Biochemist: The target is a winged helix-turn-helix domain-containing protein from Bacteroidales: MKAKRAIYKLITSNPKVTTAQMADKLNISTRQVQKYLKRLTEQNLIVKEGSRINGSWKILDEEYTDFFGRI

The starting antibody Fv, numbered sequentially along each chain, is: VH: QVQLQQSGAELSKPGASVKMSCKASGYNFKYGRMHWIKQRPGQGLEWIGYILAVNGYTEYNQNFKDKATLTADKSSSTAYMELSSLTSEDSAVYYCARGDPVDVYWGQGTTLTVSS VL: DIQLTQSPSSLAVSAGDNVTMSCKSSQSLLDDDFNVNLLAWYQQKPGQSPKLLIYWADKRESGVPDRFTGSGSGTDFTLTISRVQVEDLAIYYCHQSASGSTFGGGTKLEIK

The predicted pose of the binder on its target:
């Protein structure tokens, strides 16, 4: 759970962040990062837009951030 | 500035369906939850559910799963709620509400009266 | 499902009094990811839409007077209004967003 939230926050602050950058920052494997990205995508929280090489992440649910809990 | 403008009052008969609207402006409608809340006269607030307009994803209060249907039209920035099989228990004010990083914005409410 | 129980259901006080109202949750509202309690307080004046006062149990929303104080954690939460004003006449609802969404039954505040 902590790693999934941390990945979400990294994407929020840098939509162009790479799996290698996330793995390094979180001290976990790139395979684990990809697993969490898949989970976040399946939960309708993020989507990858553009090409595989030049794409960026998009936050789909802006309420699921540090500002949620108001409603 | 964020604004939520709801459709006008409805008068319906038992057994019918009604569809009401919530038009949003002043923010990116596509990437936020639009919540719907029921309030019967003299009663408290009941959460119905929300929709994400970007892909039509919904979550419902289990009490409303067979009563309410939430949809959204991205091109008009309008969320819709349809209530089916109306009874007198559906007579209420219905609000749409949008939570975002800064605040919570509420529509003015749509009053539904179901009478025989 | 999370149930929220508010008490008292109503109270009447004089302007200038301090009031306290309770919201109790059937389950903890502490969120592990954000480490905050997902409990909010709403004010609804007659004929108006609800207005957010407090989020995360104790964080005052912008523009809300500091006489409104939220406290508590886990399952037990309190809204305190110091030096109640006539314009505080309203129904106060607690709300949880930890699992789905639930409003409490409300506490009606009347000013004598």
């Amino acid at each position: 759970m902590k790693a999934k939230r941390a990945i979400y926050k990294l994407i929020t602050s840098n939509p162009k962040v790479t799996t290698a950058q996330m793995a390094d920052k979180l001290n976990i494997s790139t395979r684990q990062v990809q697993k969490y990205l898949k989970r976040l995508t399946e939960q309708n929280l993020i989507v990858k837009e553009g090409s595989r090489i030049n794409g960026s992440w998009k936050i789909l649910d802006e309420e699921y951030t540090d500002f949620f809990g108001r409603i | 500035q964020v604004q939520l403008q709801q459709s006008g009052a409805e008068l319906s008969k038992p057994g019918a369906s009604v569809k009401m609207s919530c038009k949003a402006s002043g923010y990116n409608f596509k990437y936020g939850r639009m919540h719907w809340i029921k309030q019967r006269p003299g009663q408290g607030l009941e959460w119905i559910g929300y929709i994400l307009a970007v892909n039509g994803y919904t979550e419902y209060n289990q009490n409303f799963k067979d009563k309410a249907t939430l949809t959204a039209d991205k091109s008009s920035s309008t969320a819709y709620m349809e209530l089916s099989s109306l009874t007198s228990e559906d007579s209420a004010v219905y609000y749409c509400a949008r939570g975002d990083p800064v605040d919570v914005y509420w529509g003015q409410g749509t009053t539904l009266t179901v009478s025989s | 499902d999370i149930q929220l129980t508010q008490s008292p259901s109503s109270l009447a006080v004089s302007a200038g009094d301090n009031v306290t109202m309770s919201c109790k949750s059937s389950q903890s509202l502490l969120d592990d990811d954000f480490n905050v309690n997902l409990l909010a307080w709403y004010q609804q004046k007659p004929g108006q839409s609800p207005k957010l006062l407090i989020y995360w149990a104790d964080k005052r929303e912008s523009g809300v007077p500091d006489r409104f104080t939220g406290s508590g954690s886990g399952t037990d939460f309190t809204l305190t209004i110091s030096r109640v004003q006539v314009e505080d006449l309203a129904i106060y609802y607690c709300h949880q967003s930890a699992s789905g969404s639930t409003f409490g039954g409300g506490t009606k505040l009347e000013i004598k």

Structural biologist: All the structures and binding effects here are predicted, not measured.

Biochemist: The first variant combines heavy F29S, light D33A and light F34Y. Heavy Phe29 has no steady contact, light Asp33 hydrogen-bonds to target Tyr64, and light Phe34 rests against target Arg5, Tyr64, Thr65 and Phe68. Does it outperform the start?

Structural biologist: It is predicted to, and becomes the parent for further edits. Light Ala33 touches target Ala6 and hydrogen-bonds through its backbone to target Lys9, while light Tyr34 trades target Tyr64 for Lys9. Heavy Ser29 grazes target Glu63. The antibody shifts, bringing heavy Tyr50 and Leu52 onto target Gln43. The new seating may explain the gain, but no single edit can be credited.

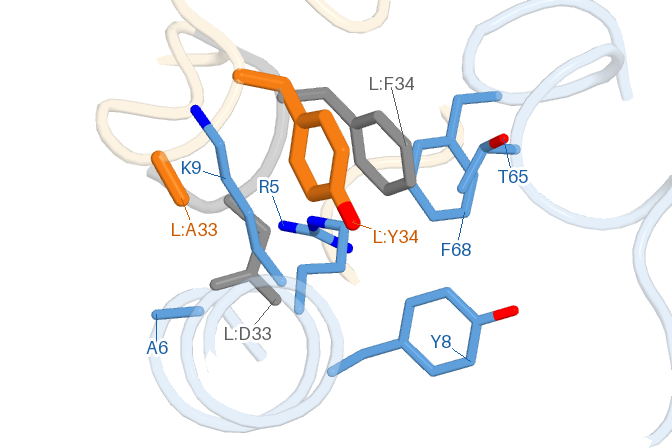
Light F34Y and D33A near target Arg5, Ala6, Lys9 and Phe68, with the old binder overlaid on the new pose, old side chains gray, new ones orange and target residues blue. Each close-up shows one of several predicted models, with close polar atoms joined by dashes; the description keeps to bonds found in a majority of the models.

Biochemist: Heavy Gly99 just brushes target Phe67. Would G99E be a gain or a loss?

Structural biologist: A predicted loss. The glutamate only skims target Phe68, Arg70 and Ile71, probably bringing charge into a largely nonpolar spot without earning a salt bridge.

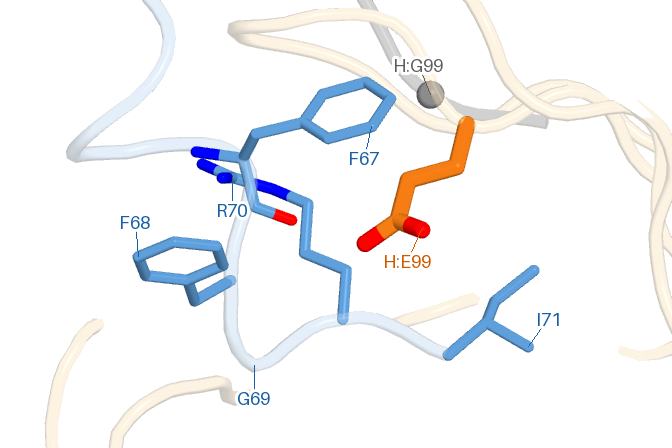
Heavy G99E beside target Phe67 through Ile71.

Biochemist: Light Tyr34 lies against target Arg5, Lys9, Thr65 and Phe68. Briefly, Y34E and binding?

Structural biologist: Impairs it, in the prediction. The glutamate forms a salt bridge with target Arg5 and reaches Lys2 and Lys4, but leaves Lys9 and Thr65. The pose shifts, and heavy Tyr50 and Leu52 lose target Gln43. Charge pairing apparently cannot replace the ring's fit.

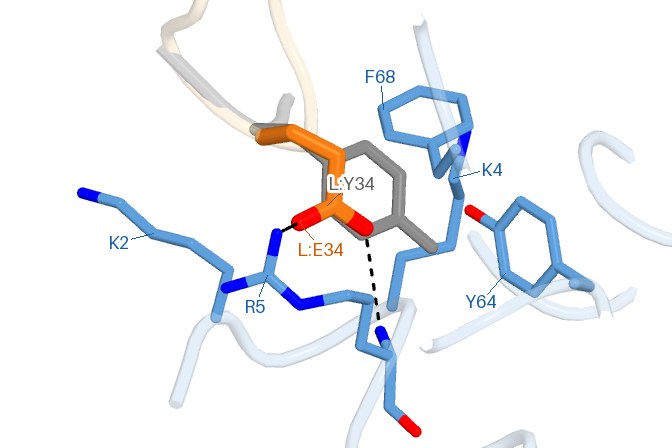
Light Y34E near target Lys2, Lys4, Arg5 and Phe68, with the old binder overlaid on the new pose.

Biochemist: Light Glu61 forms a salt bridge with target Arg70. What does E61W do to affinity?

Structural biologist: It sharply lowers predicted affinity, and no reliable pose emerges. Replacing the arginine's charge partner with a bulky neutral ring is the likely cause.

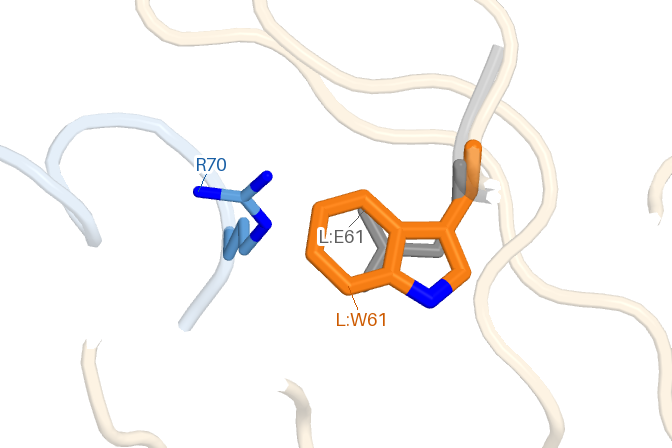
Light E61W beside target Arg70, overlaid on the parent's pose.

Biochemist: Heavy Arg33 touches target Tyr64, and light Asp31 makes a salt bridge with target Arg5. Does heavy R33L with light D31Y bind more tightly or more loosely than the parent?

Structural biologist: Much more loosely, by prediction, with no dependable placement. Losing the salt bridge could matter, though either edit may be responsible.

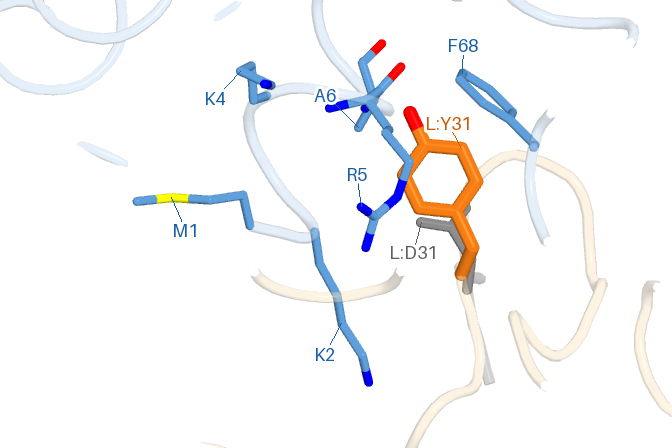
Light D31Y near target Lys2, Lys4 and Arg5, overlaid on the parent's pose.

Biochemist: Light Tyr34 and Leu38 both contact target Arg5 and Phe68. Would light Y34Q with L38I be a stronger or weaker candidate?

Structural biologist: Far weaker, the modelling suggests, and its pose is uncertain. Removing the ring and changing the nearby leucine's branching may disrupt their shared packing.

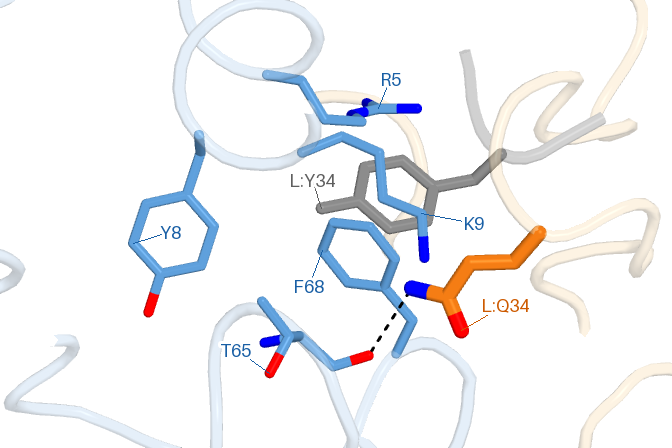
Light Y34Q among target Arg5, Lys9, Thr65 and Phe68.

Biochemist: Light Ala98, in CDR-L3, hydrogen-bonds through its backbone to target Arg5. Does A98D outperform the parent?

Structural biologist: Yes, in the prediction, and it is carried forward. Light Asp98 keeps that bond and adds salt bridges to target Lys2 and Arg5. The backbone seems already placed to present an acid to this basic helix.

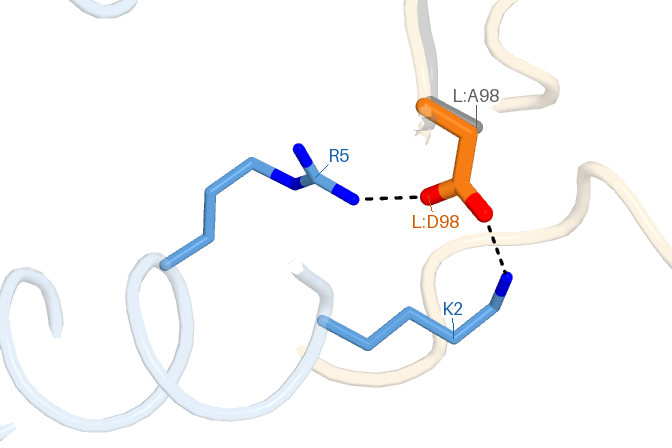
Light A98D with target Lys2 and Arg5.

Biochemist: Heavy Tyr57, in CDR-H2, leans on target Glu42 and Gln43. Is Y57E a gain or a loss?

Structural biologist: A large computed loss, without a trustworthy pose. It probably sacrifices ring packing while putting a negative charge near target Glu42.

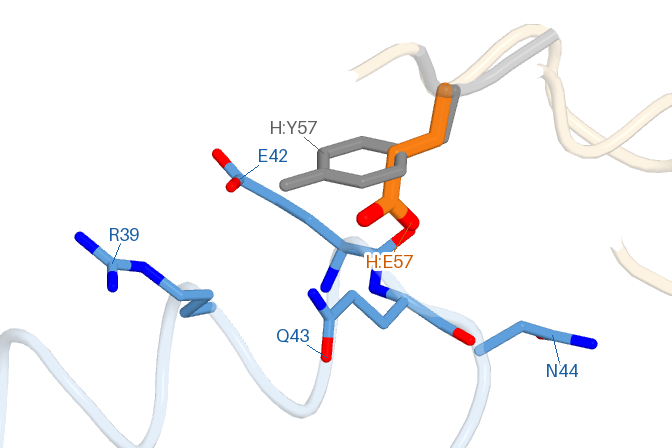
Heavy Y57E near target Glu42 and Gln43, overlaid on the parent's pose.

Biochemist: Heavy Asn55 hydrogen-bonds to target Glu42's backbone, light Asp31 pairs with target Arg5, and light Leu39 grazes target Gly69. Heavy N55D with light D31E and L39I: the effect on binding?

Structural biologist: Predicted to impair it badly, leaving the pose unresolved. An acid near target Glu42 may be repelled, or the longer glutamate may fit target Arg5 poorly. The effects cannot be separated.

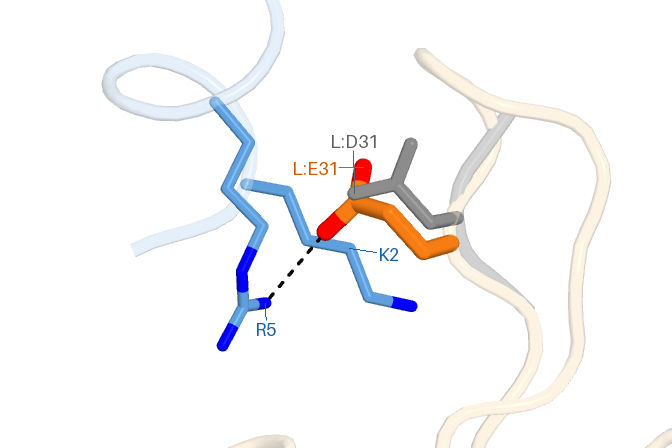
Light D31E with target Lys2 and Arg5.

Biochemist: Heavy Tyr50 hydrogen-bonds to target Gln43, which heavy Leu52 also touches. What do heavy Y50Q and L52I together do to affinity?

Structural biologist: They lower the predicted affinity. Heavy Ile52 still meets target Gln43, but heavy Gln50 makes no lasting contact. Its shorter reach is a plausible cause, although the isoleucine could contribute.

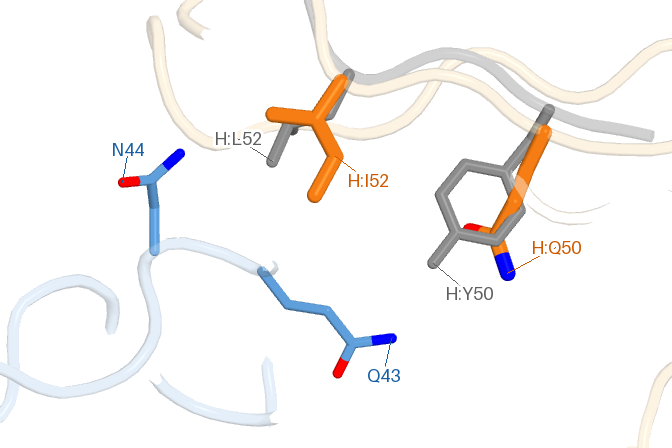
Heavy Y50Q and L52I beside target Gln43 and Asn44.

Biochemist: Heavy Asn55 bonds to target Glu42's backbone, and light Tyr55, in the framework, lies against target Arg70 and hydrogen-bonds to it. Is binding tighter or looser with heavy N55K and light Y55W?

Structural biologist: It is expected to be much looser. Heavy Lys55 touches target Asn44 and light Trp55 stays against target Arg70, but both hydrogen bonds vanish, as does the bridge from light Asp98 to target Lys2. Packing alone seems a poor substitute.

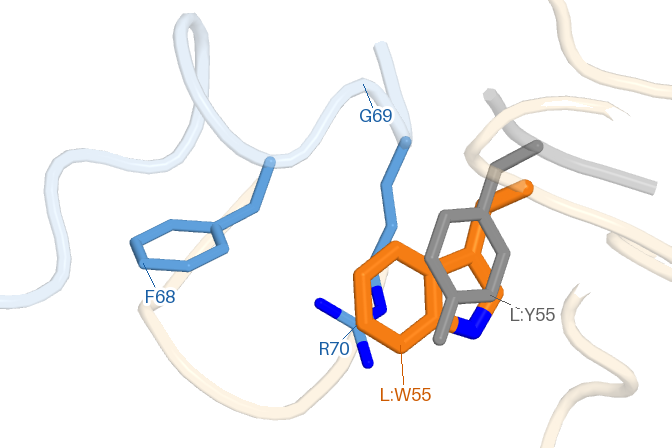
Light Y55W beside target Phe68, Gly69 and Arg70.

Biochemist: Heavy Tyr31 rests on target Leu60 and Asp61, and light Tyr34 on target Arg5, Lys9, Thr65 and Phe68. Is heavy Y31F with light Y34P a stronger or weaker candidate?

Structural biologist: Much weaker as modelled, with no convincing pose. Proline removes the ring and may distort CDR-L1, though the heavy edit cannot be cleared.

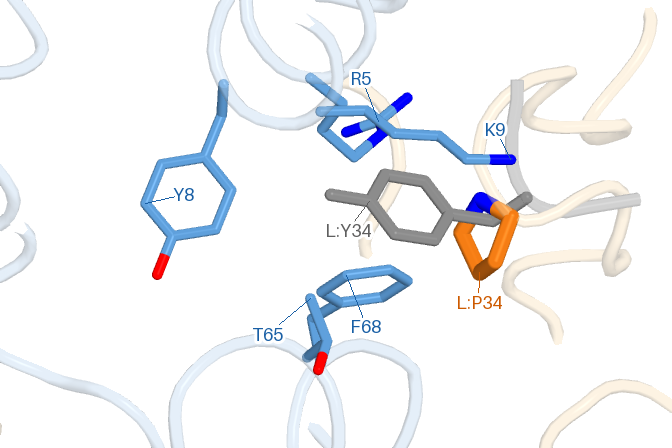
Light Y34P near target Arg5, Lys9, Thr65 and Phe68, overlaid on the parent's pose.

Biochemist: Heavy Tyr31 contacts target Leu60 and Asp61, while light Leu39 skims target Gly69. Does heavy Y31N with light L39F outperform the parent?

Structural biologist: It does in the prediction, and becomes the parent. Heavy Asn31 hydrogen-bonds to target Asn44 and the Leu60 backbone while still touching Asp61. Light Phe39 only brushes target Gly69. The new bonds are a plausible explanation, but neither edit is tested alone.

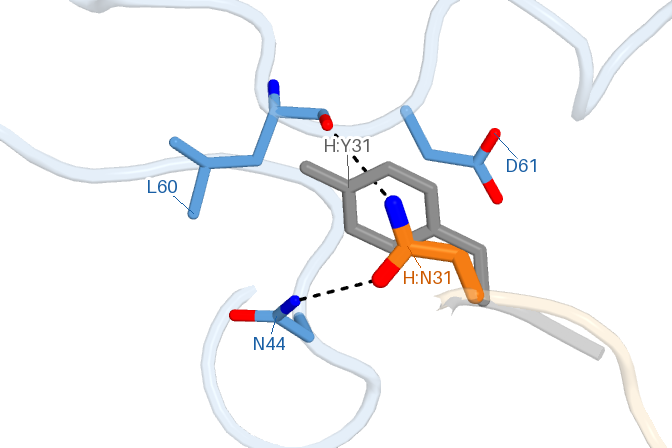
Heavy Y31N with target Asn44, Leu60 and Asp61.

Biochemist: Light Tyr34 still spans target Arg5, Lys9, Thr65 and Phe68. Would reverting it, Y34F, be a gain or a loss?

Structural biologist: A large predicted loss. Phenylalanine keeps target Arg5 and Lys9 but loses Thr65 and Phe68, and hydrogen bonds elsewhere disappear from both antibody chains. The hydroxyl may help seat the ring, although it has no evident bonding partner on the target.

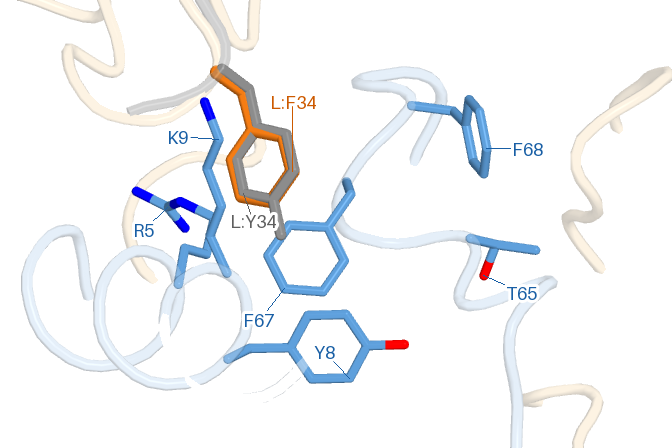
Light Y34F among target Arg5, Lys9, Thr65 and Phe68.

Biochemist: Heavy Pro101, in CDR-H3, sits against target Glu63 and Asp66. Briefly, P101K and binding?

Structural biologist: No real predicted effect, so the parent stays. Lysine touches the same acids without forming a salt bridge, which may be why its charge adds nothing.

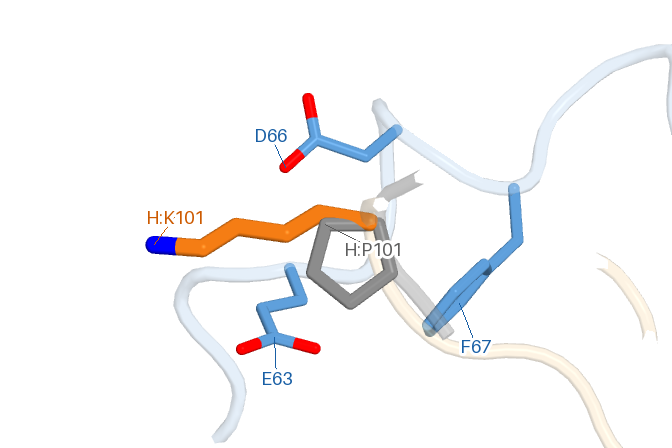
Heavy P101K near target Glu63, Asp66 and Phe67.

Biochemist: Heavy Gly32 has no steady contact, heavy Arg33 hydrogen-bonds to target Gln43 near the like-charged Lys4, and heavy Gly99 grazes target Phe67. What do heavy G32I, R33W and G99E do to affinity?

Structural biologist: They lower it, as computed. Heavy Ile32 makes no stable contact, heavy Trp33 meets target Gln43 and Tyr64, and heavy Glu99 presses against target Phe67 and Ile71. Heavy Asn31 loses its bond to target Leu60. G99E is unfavorable alone in an earlier parent, so charge against nonpolar residues may again contribute.

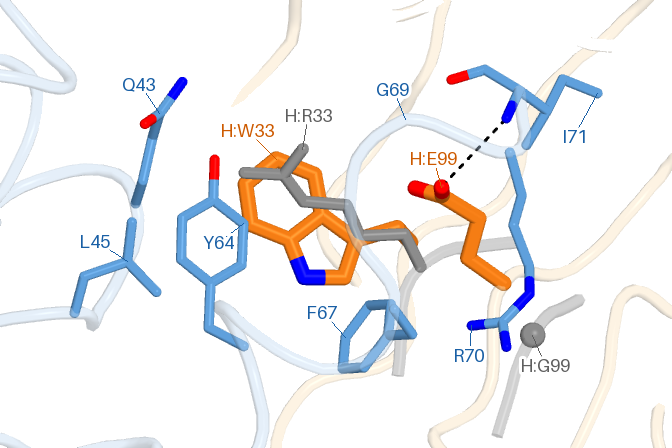
Heavy R33W and G99E near target Gln43, Tyr64, Phe67 and Ile71.

Biochemist: Light Leu30 hydrogen-bonds through its backbone to target Lys2. Would L30Y be stronger or weaker?

Structural biologist: Neither; it is predicted to be about equivalent and is not kept. Tyrosine merely grazes target Lys2, suggesting that the lost bond matters little.

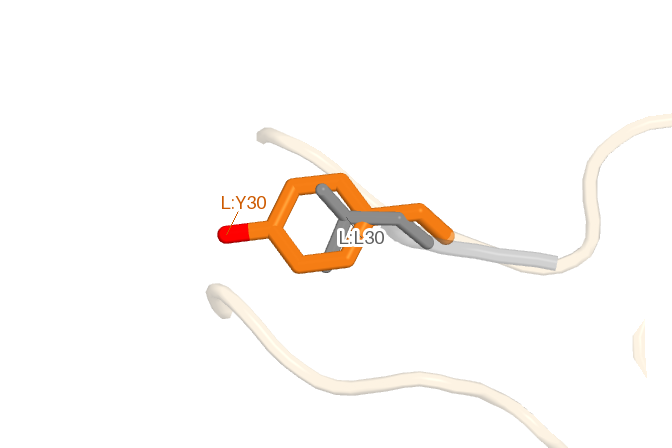
Light L30Y, with no target residue near enough to draw.

Biochemist: Which design is best overall?

Structural biologist: The one carrying heavy F29S and Y31N with light D33A, F34Y, L39F and A98D. It is predicted to bind far better than the start, with moderate confidence in its interface: VH: QVQLQQSGAELSKPGASVKMSCKASGYNSKNGRMHWIKQRPGQGLEWIGYILAVNGYTEYNQNFKDKATLTADKSSSTAYMELSSLTSEDSAVYYCARGDPVDVYWGQGTTLTVSS VL: DIQLTQSPSSLAVSAGDNVTMSCKSSQSLLDDAYNVNLFAWYQQKPGQSPKLLIYWADKRESGVPDRFTGSGSGTDFTLTISRVQVEDLAIYYCHQSDSGSTFGGGTKLEIK

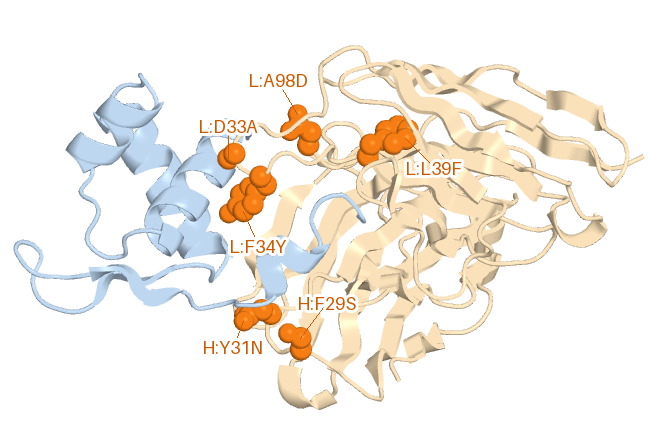
The final complex, with the target pale blue, the binder pale orange and side chains that differ from the start as orange spheres.

Biochemist: What does this target want from a binder?

Structural biologist: The predictions favor tyrosine at light 34, linking target Arg5 and Lys9 with Thr65 and Phe68; even phenylalanine falls well short. They favor aspartate at light 98 for target Lys2 and Arg5, glutamate at light 61 for target Arg70, and tyrosine at heavy 57 against target Glu42 and Gln43.

Combined edits suggest, less firmly, keeping light Asp31 on target Arg5 and light Tyr55 on target Arg70. They also point to hydrogen-bonding side chains, heavy Asn31, Tyr50 and Asn55, along target Glu42 to Asn44. The predictions disfavor acids at heavy 57, heavy 99 and light 34, and trading an established salt bridge or side-chain hydrogen bond for bulk.